The difficulty at this site is that a greasy strand surface sits inside a ring of positive charge. A binder must bury hydrophobic side chains in the middle and still answer the arginines and lysines around the edge. The target is the DUF1854 domain-containing protein from a Planctomycetota bacterium, and the binder is a 79-residue minibinder.

Target sequence: MSGSEGVPAITLARALDRVTAAIDGRPPVPVRLVWARPITGRGQDIALLDDQKTCLAMVGGLAVFAPASRAIAEEELGRRYCIAAITSVHAVRVEFGNRYWDVETDRGRRRFLLREPGKNLTRVSEDHVLIRDTLGNRYVIASLAALDPRSRIEAIRAL

Starting binder: MKDFKNMTDEEIVSYSGEVSPEDLRKQLSEGELEDLLSAARQAKGNGLGYSDEEPDDLILDILEAAIFATKFELRRRRQ

Computed backbone of the complex, before any changes:
């Protein structure tokens, strides 16, 4: 039992490309952080989900975390709920249902995995593409035609 | 109080987008939580948020959040 009113004690850490959570002193497990109300409730209820989308813990805000864990949570939630504008595409590798992207964005370089393109890739028009990666991060190509030719050739491989 | 069984998929999304985990805990009986969970799963399974023209990833995020938050609250009550 945590120290106050059922609020869990959570320590976040980075391991490889994953965030882990040690909840109430239990061994760390990989988690994703999401807003429980992603449209109307950002900055409020945060859920920690395992790989099966089971909610392992829920907290009422970022202030629950100690500073080191809070910085991790802020970074992960910021990545998930901001849209990074792709400015160039270094490579797209297609392996069965997996599309591995390596891109430059207005928020820096990103490497991400796109799965289930019917769900996670939206072609708003012939020229405008929205992408959600397996971690929930969102990307936009505002105009395929505005990409340099190499970038456009690579991006088309995943379309 | 809430009759989720008779709500349309769109009404389920509207409710789910506004309800907080605290609201779920304070406002809904266990039976209503089960009905909301079933309704959110059904709306997702019916393809709400997918259109012939473009998917709506925000609707899908709302439904997934309703599912995991409702399951979390049900599990909490049953411990």
């Amino acid at each position: 039992m945590s120290g106050s009113e059922g609020v869990p004690a959570i320590t976040l850490a980075r391991a490889l490309d994953r965030v882990t959570a040690a909840i109430d002193g239990r061994p760390p497990v990989p988690v994703r952080l999401v807003w429980a109300r992603p449209i109307t409730g950002r900055g409020q209820d945060i859920a920690l989900l395992d790989d099966q989308k089971t909610c392992l813990a829920m907290v009422g805000g970022l202030a629950v975390f100690a500073p080191a864990s809070r910085a991790i949570a802020e970074e992960e939630l910021g990545r998930r709920y901001c849209i990074a504008a792709i400015t160039s595409v270094h490579a797209v590798r297609v392996e069965f249902g997996n599309r591995y992207w390596d891109v430059e964005t207005d928020r820096g370089r990103r490497r991400f995995l796109l799965r289930e393109p019917g769900k996670n890739l939206t072609r708003v028009s012939e020229d405008h593409v929205l992408i959600r990666d397996t971690l929930g991060n969102r990307y936009v190509i505002a105009s395929l035609a505005a990409l340099d030719p190499r970038s456009r050739i690579e991006a088309i491989r995943a379309l | 109080m809430k009759d989720f069984k008779n709500m349309t998929d769109e009404e389920i999304v509207s409710y789910s987008g506004e309800v907080s985990p605290e609201d779920l805990r304070k406002q809904l009986s266990e039976g209503e939580l089960e009905d909301l969970l079933s309704a959110a799963r059904q709306a997702k399974g019916n393809g709400l948020g997918y259109s012939d023209e473009e998917p709506d990833d925000l609707i899908l995020d709302i439904l997934e959040a309703a599912i995991f938050a409702t399951k979390f609250e049900l599990r909490r009550r049953r411990q």

On the target, V34, A47, L49, A57 and M58 form the greasy centre, with V124 and L130 nearby. R32, R80, R132, R138 and K53 supply the charge. The starting binder lays F68 and F72, both on helix 4, over the centre. R75, on the same helix, hydrogen-bonds to the backbone of C55, while E64 pairs with K53 and D61 with R138. Structures and outcomes alike are computed: each binding call rests on how the interface of a predicted structure scores, not on a measurement.

Every round changes the running best, which at first is the starting binder.

### Round 1: Y50M, E53K, P55D, R75Y

If the binder takes on Y50M, E53K, P55D and R75Y, its engagement with the target will likely be impaired, by a plain margin. The running best stays. Y50, E53 and P55 are loop residues without a steady target contact. R75 is the one with a job, its side chain bonding to the backbone of target C55. The model cannot place the variant reliably, so no new contacts can be read. Tyrosine lacks arginine's charge and reach, which may contribute, but the four changes are not separated.

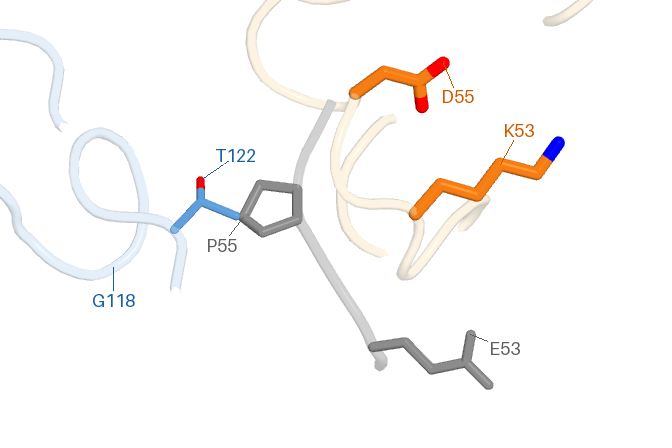
P55D and E53K on the binder, laid onto the earlier design's pose near target G118 and T122, with old side chains gray, new ones orange and target residues blue. Throughout, dashed lines are the polar contacts of just the one model drawn; the discussion ignores those that don't recur across predictions.

### Round 2: V19S, K44L, L60I, D61P

With V19S, K44L, L60I and D61P in place, predicted binding to the target is weaker than for the running best, again plainly, and nothing is carried forward. D61, in the loop before helix 4, rests on target P38 and pairs with R138. K44 on helix 3 sits near K53, a like charge, so K44L removes a repulsion. V19 makes only marginal contact with R37, and L60 has no steady partner. The variant's placement is uncertain. Proline cannot replace the aspartate's charge opposite R138, and that loss may outweigh the relief at K44.

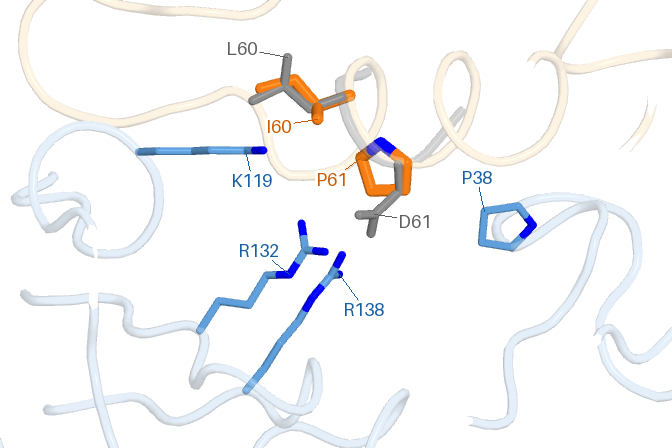
D61P and L60I on the binder, laid onto the earlier design's pose beside target P38, K119, R132 and R138.

### Round 3: D57K, L60Y, D61E, R75Q

Per the model, the set D57K, L60Y, D61E and R75Q probably impairs recognition of the target, by a plain margin. The running best is unchanged. D57 lies at the fringe of target R138, and D61 pairs with that same arginine. D61E keeps the negative charge on a longer side chain, whereas D57K reverses the charge next door. R75Q stays polar but gives up arginine's length and charge near C55. No dependable pose emerges; a lysine facing R138 is a plausible irritant, though not a proven one.

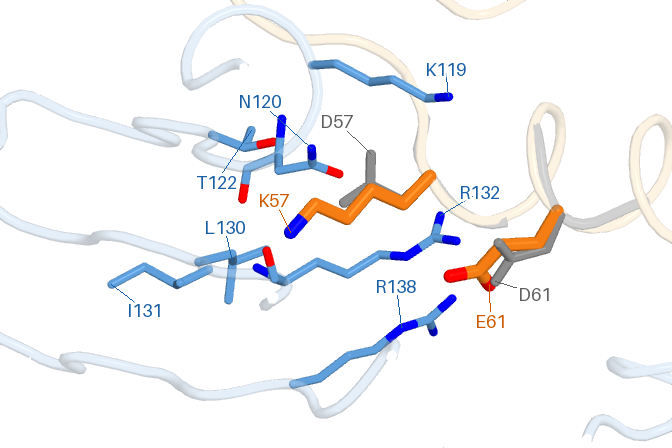
D61E and D57K on the binder, laid onto the earlier design's pose near target K119, N120, T122, L130, I131, R132 and R138.

### Round 4: E54D, D57N, D61E, E64Y

Entry E54D, D57N, D61E, E64Y — predicted effect: unfavorable for binding, plainly so, and the set is dropped. E64 on helix 4 forms a salt bridge with target K53, which tyrosine cannot do. D57N removes a negative charge near R138, D61E retains one, and E54D shortens an acid that has no steady contact. Losing charge opposite K53 and R138 may hurt, but the variant's contacts cannot be trusted enough to confirm it.

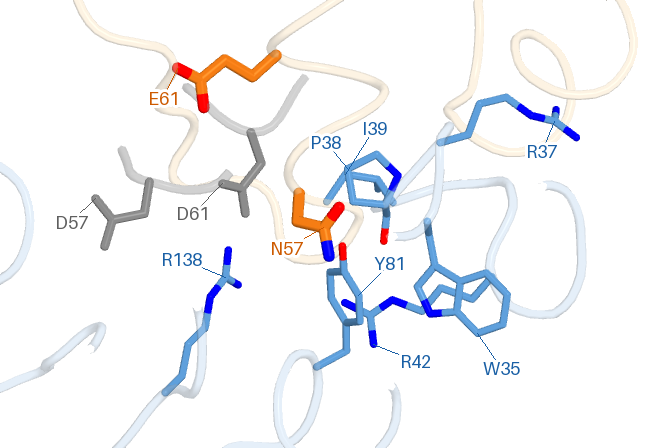
D61E and D57N on the binder, laid onto the earlier design's pose around target W35, R37, P38, I39, R42, Y81 and R138.

### Round 5: G17L, E54D

Against the running best, G17L with E54D likely loses on binding, by a plain margin, so neither is kept. G17, at the end of helix 1, uses its backbone to hydrogen-bond with target T40; leucine adds a greasy side chain there. E54 has no settled partner. The prediction does not fix where the variant sits, and the known contacts do not explain the loss.

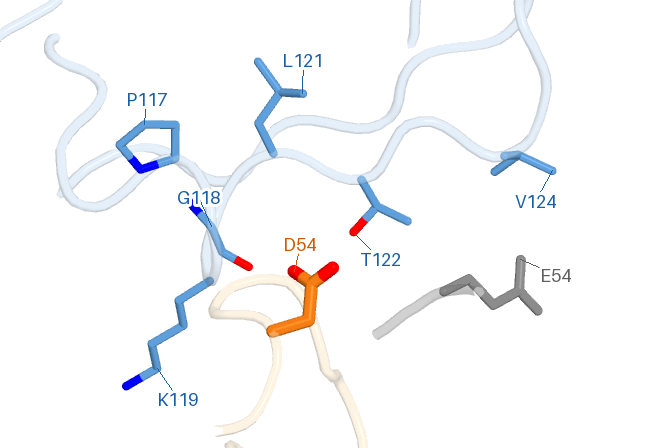
E54D on the binder, laid onto the earlier design's pose near target P117, G118, K119, L121, T122 and V124.

### Round 6: E54D, I62P, A65N, F72Y

Scored E54D, I62P, A65N and F72Y together. Verdict: a large predicted gain, and all four enter the running best. The pose shifts. D54 now pairs with target R132 and R138, where E54 had no steady contact. N65 on helix 4 still lies against A36 and adds a side-chain hydrogen bond to its backbone. Y72 keeps F72's place over C55, A57 and M58, while P62 gives up I62's contact with I39. Elsewhere, I59 reaches R80 and Y81, and K44 no longer crowds K53. The new charge pairs and hydrogen bond fit the gain, but credit belongs to the set: E54D also sat in two losing sets.

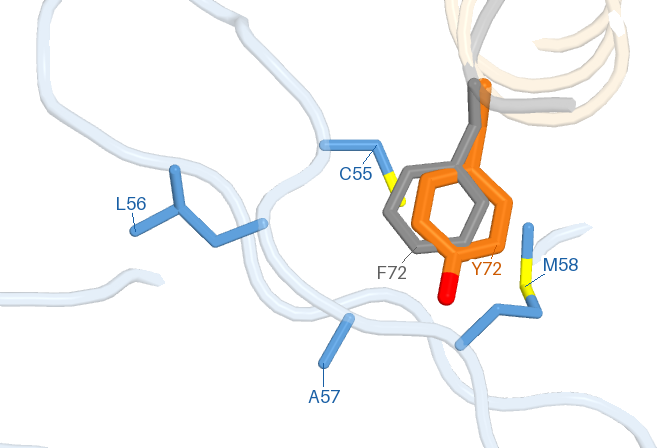
F72Y on the binder, against target C55, L56, A57 and M58.

### Round 7: V19Y, P21Y

If the binder takes on V19Y and P21Y, its engagement with the target will likely be impaired, and by a large margin. Neither is kept. V19 barely meets target R37; Y19 forms a backbone hydrogen bond to it. P21, at the start of helix 2, touches A36, D45 and M58; Y21 keeps M58 and bonds to D45 through its backbone, but loses the packing on A36. These contacts look respectable and do not account for so large a drop.

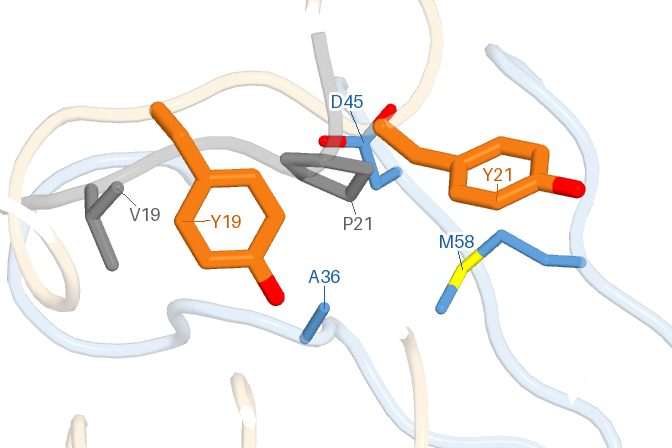
P21Y and V19Y on the binder, near target A36, D45 and M58.

### Round 8: D56P, I59P, L60I, N65M

With D56P, I59P, L60I and N65M in place, predicted binding to the target is far weaker than for the running best, which stands. D56 lies near target R80 and R138, I59 covers R80 and Y81, and L60 nestles among P38, I83, L130 and R138. N65 bonds to the backbone of A36, which methionine's side chain is poorly suited to do. The variant has no trustworthy placement. D56P also removes a negative charge from an arginine-rich edge, a likely cost among several.

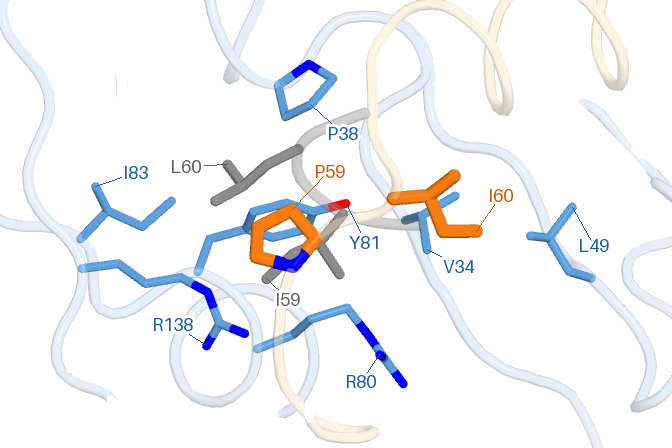
L60I and I59P on the binder, laid onto the earlier design's pose near target V34, P38, L49, R80, Y81, I83 and R138.

### Round 9: D57E, L58E, Y72K, Q79R

Per the model, D57E, L58E, Y72K and Q79R together probably impair recognition of the target, severely, and the running best stays. The binder settles in a different pose. E58 gains salt bridges with target R32 and R80, and R79 gains one with E5. Y72, however, leaves C55, A57 and M58, and K72 bonds to the backbone of G6 instead. Trading an aromatic ring for a charged chain over a greasy patch probably costs more than the new charge pairs return.

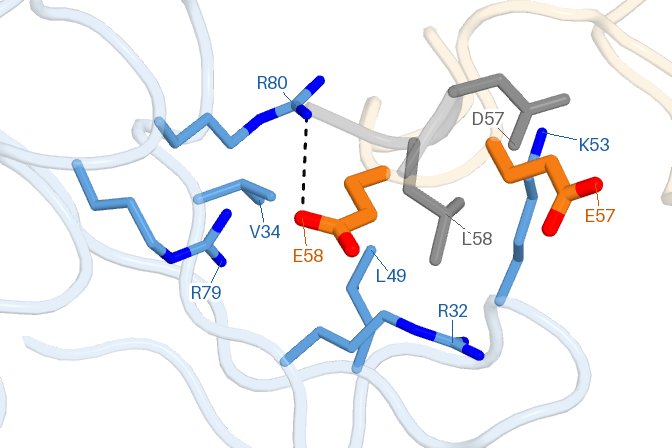
L58E and D57E on the binder, near target R32, V34, L49, K53, R79 and R80.

### Round 10: Y50F, N65D

Entry Y50F, N65D — predicted effect: strongly unfavorable for binding, and neither is adopted. In the running best, Y50 rests on target T122 and N65 bonds to the backbone of A36. Y50F removes only a hydroxyl; N65D swaps a neutral amide for a negative charge. Such small changes may matter where polar groups are in use, but the variant's pose is unreliable and the two are not separated.

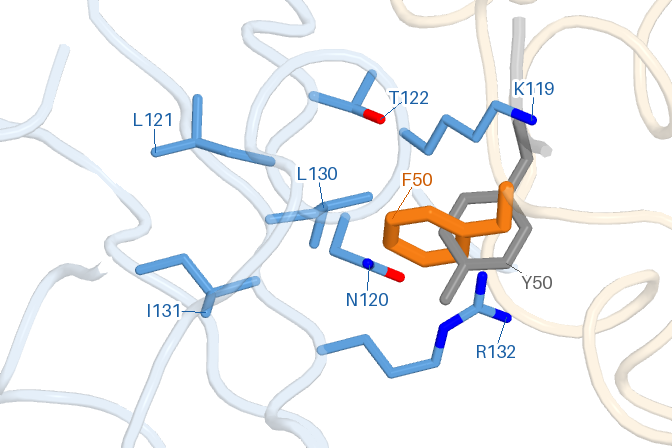
Y50F on the binder, near target K119, N120, L121, T122, L130, I131 and R132.

### Round 11: S51D, I59F, L60K, R75T

Against the running best, S51D, I59F, L60K and R75T likely lose on binding, by a wide margin, and are discarded. L60 sits in a greasy pocket edged by target R138, so lysine brings a positive charge towards another. R75T cuts short the side chain that reaches the backbone of C55. I59F enlarges a residue against R80 and Y81, and S51 only grazes K119. Like charges near R138 are a reasonable suspect, though the predicted placement is too uncertain to test it.

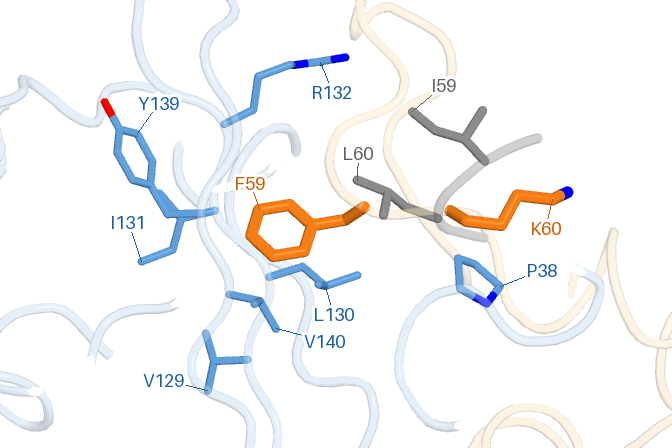
I59F and L60K on the binder, laid onto the earlier design's pose near target P38, V129, L130, I131, R132, Y139 and V140.

### Round 12: L58W, L60R, F68A, R75M

Scored L58W, L60R, F68A and R75M together. Verdict: a large predicted loss, with the running best unchanged. F68 is the central anchor, lying on target V34, A47, L49 and C55, and alanine leaves most of that surface uncovered. L60R puts positive charge near R138, R75M loses the polar end that bonds to C55, and L58W enlarges a residue beside K53. The lost ring at F68 is a likely contributor, but the pose is unsettled and the changes came together.

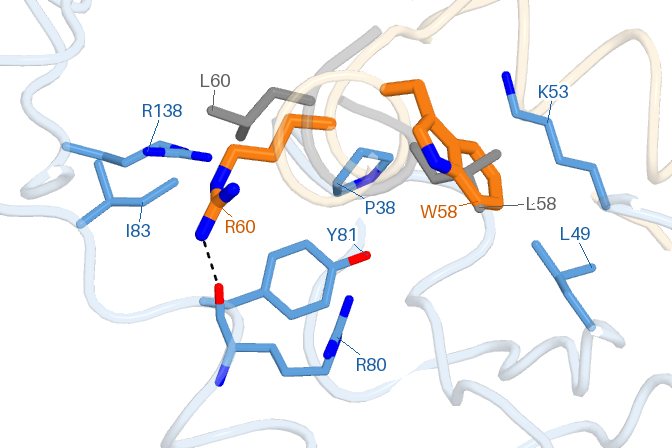
L60R and L58W on the binder, near target P38, L49, K53, R80, Y81, I83 and R138.

### Round 13: V19L, Y50W

If the binder takes on V19L and Y50W, its engagement with the target will likely be impaired, heavily, so both are dropped. V19 has only slight contact with target R37, while Y50 packs against T122. Tryptophan keeps the aromatic character but is larger and lacks tyrosine's hydroxyl, which may matter here. No reliable pose shows what replaces the old contact.

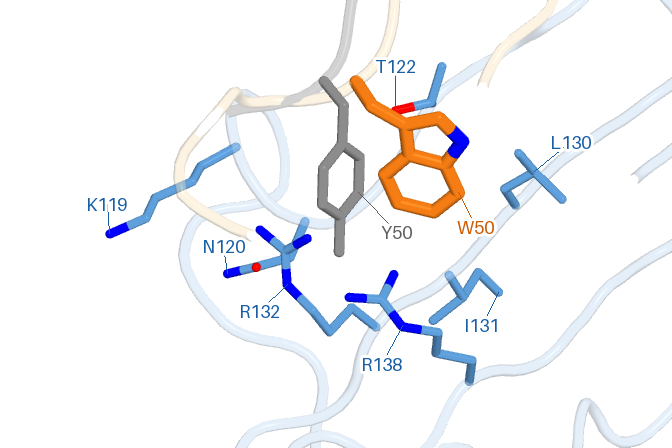
Y50W on the binder, near target K119, N120, T122, L130, I131, R132 and R138.

### Round 14: T8S, G17L

With T8S and G17L in place, predicted binding to the target is plainly stronger than for the running best, and both are carried forward. S8, like T8, touches nothing on the target. L17 keeps the backbone hydrogen bond to T40 and adds packing on I39, T40, V124 and H128. Burying a greasy side chain there probably helps. The same leucine was in a losing pair in round 5, but on the earlier pose, so its value may depend on its surroundings.

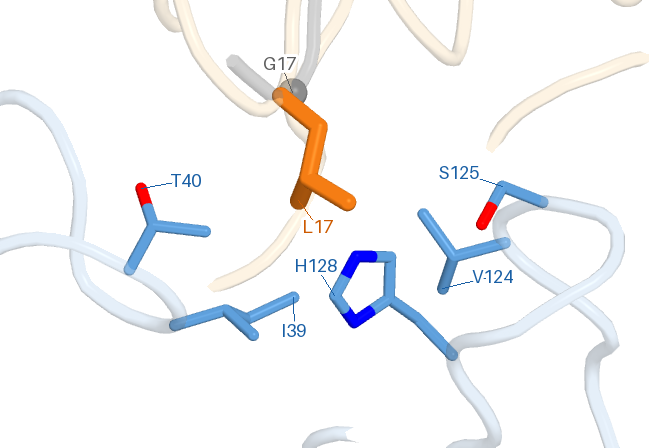
G17L on the binder, among target I39, T40, V124, S125 and H128.

### Round 15: Q27N, P55A

Per the model, Q27N with P55A probably impairs recognition of the target, by a large margin, and the running best holds. Q27 on helix 2 has no steady target contact, and loop residue P55 only brushes R32. The variant cannot be placed dependably, and contacts this thin do not explain the size of the drop.

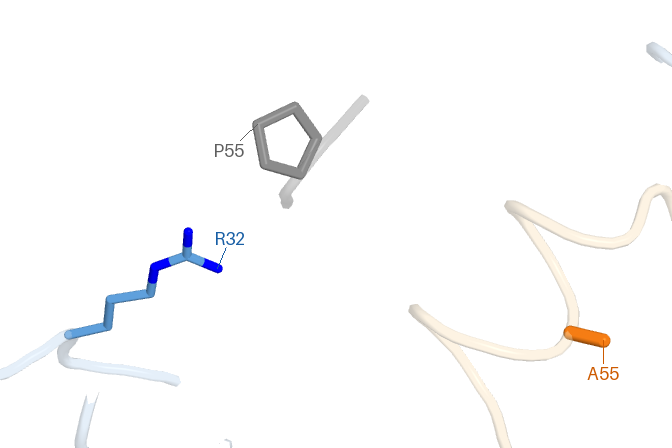
P55A on the binder, laid onto the earlier design's pose beside target R32.

### Round 16: S20N, Y50D

Entry S20N, Y50D — predicted effect: strongly unfavorable for binding, and neither is kept. S20 sits against target R37. Y50 now packs on T122, V124 and L130, and aspartate replaces its ring with a small charged group, a poor match for V124 and L130. That is the likelier cost, though S20N is not ruled out and the pose is uncertain.

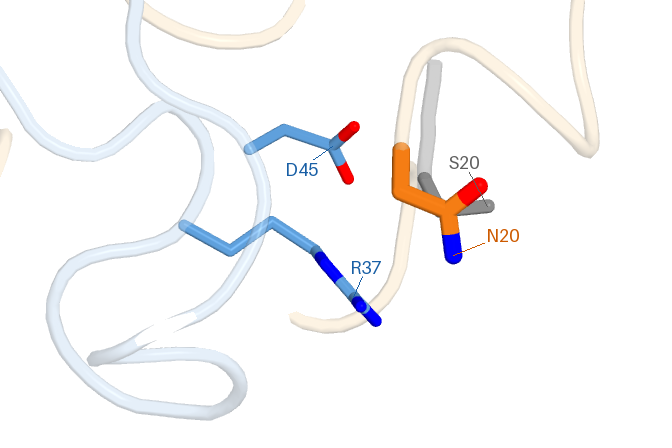
S20N on the binder, laid onto the earlier design's pose near target R37 and D45.

### Where the design stands

The overall best is the round 14 design, predicted to be far better than the start. It carries T8S, G17L, E54D, I62P, A65N and F72Y.

Final binder: MKDFKNMSDEEIVSYSLEVSPEDLRKQLSEGELEDLLSAARQAKGNGLGYSDEDPDDLILDPLENAIFATKYELRRRRQ

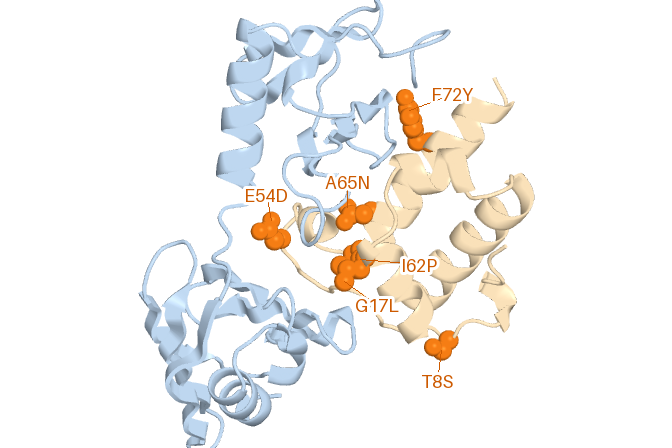
The whole final complex, with the target pale blue, the binder pale orange, and the side chains that differ from the start as orange spheres.

### What this target wants

The predictions favor a greasy core with polar, mostly acidic edges. On the binder, F68 and Y72 carry the centre, over target V34, A47, L49, A57 and M58. Both call for aromatic rings; the sets containing F68A and Y72K lose heavily. L17 and L60 extend the greasy contact towards V124 and L130. L60 is best left as leucine, since every set that changes it loses, whether the replacement is greasy, aromatic or positive.

Around the edge, the predictions favor acids: D54 facing R138, and D56 facing R32 and R80. Added positive charge near R138 is best avoided. R75 should stay arginine for its bond to the backbone of C55, as tyrosine, glutamine, threonine and methionine all appear in losing sets. N65 suits the ground by A36 and P38, and Y50 looks best as tyrosine, because methionine, phenylalanine, tryptophan and aspartate all sit in losing sets.

Nearly all these substitutions were tested in company, so each preference is a strong hint rather than an isolated effect. New contacts alone are also a poor guide: rounds 7 and 9 gain some and still lose badly.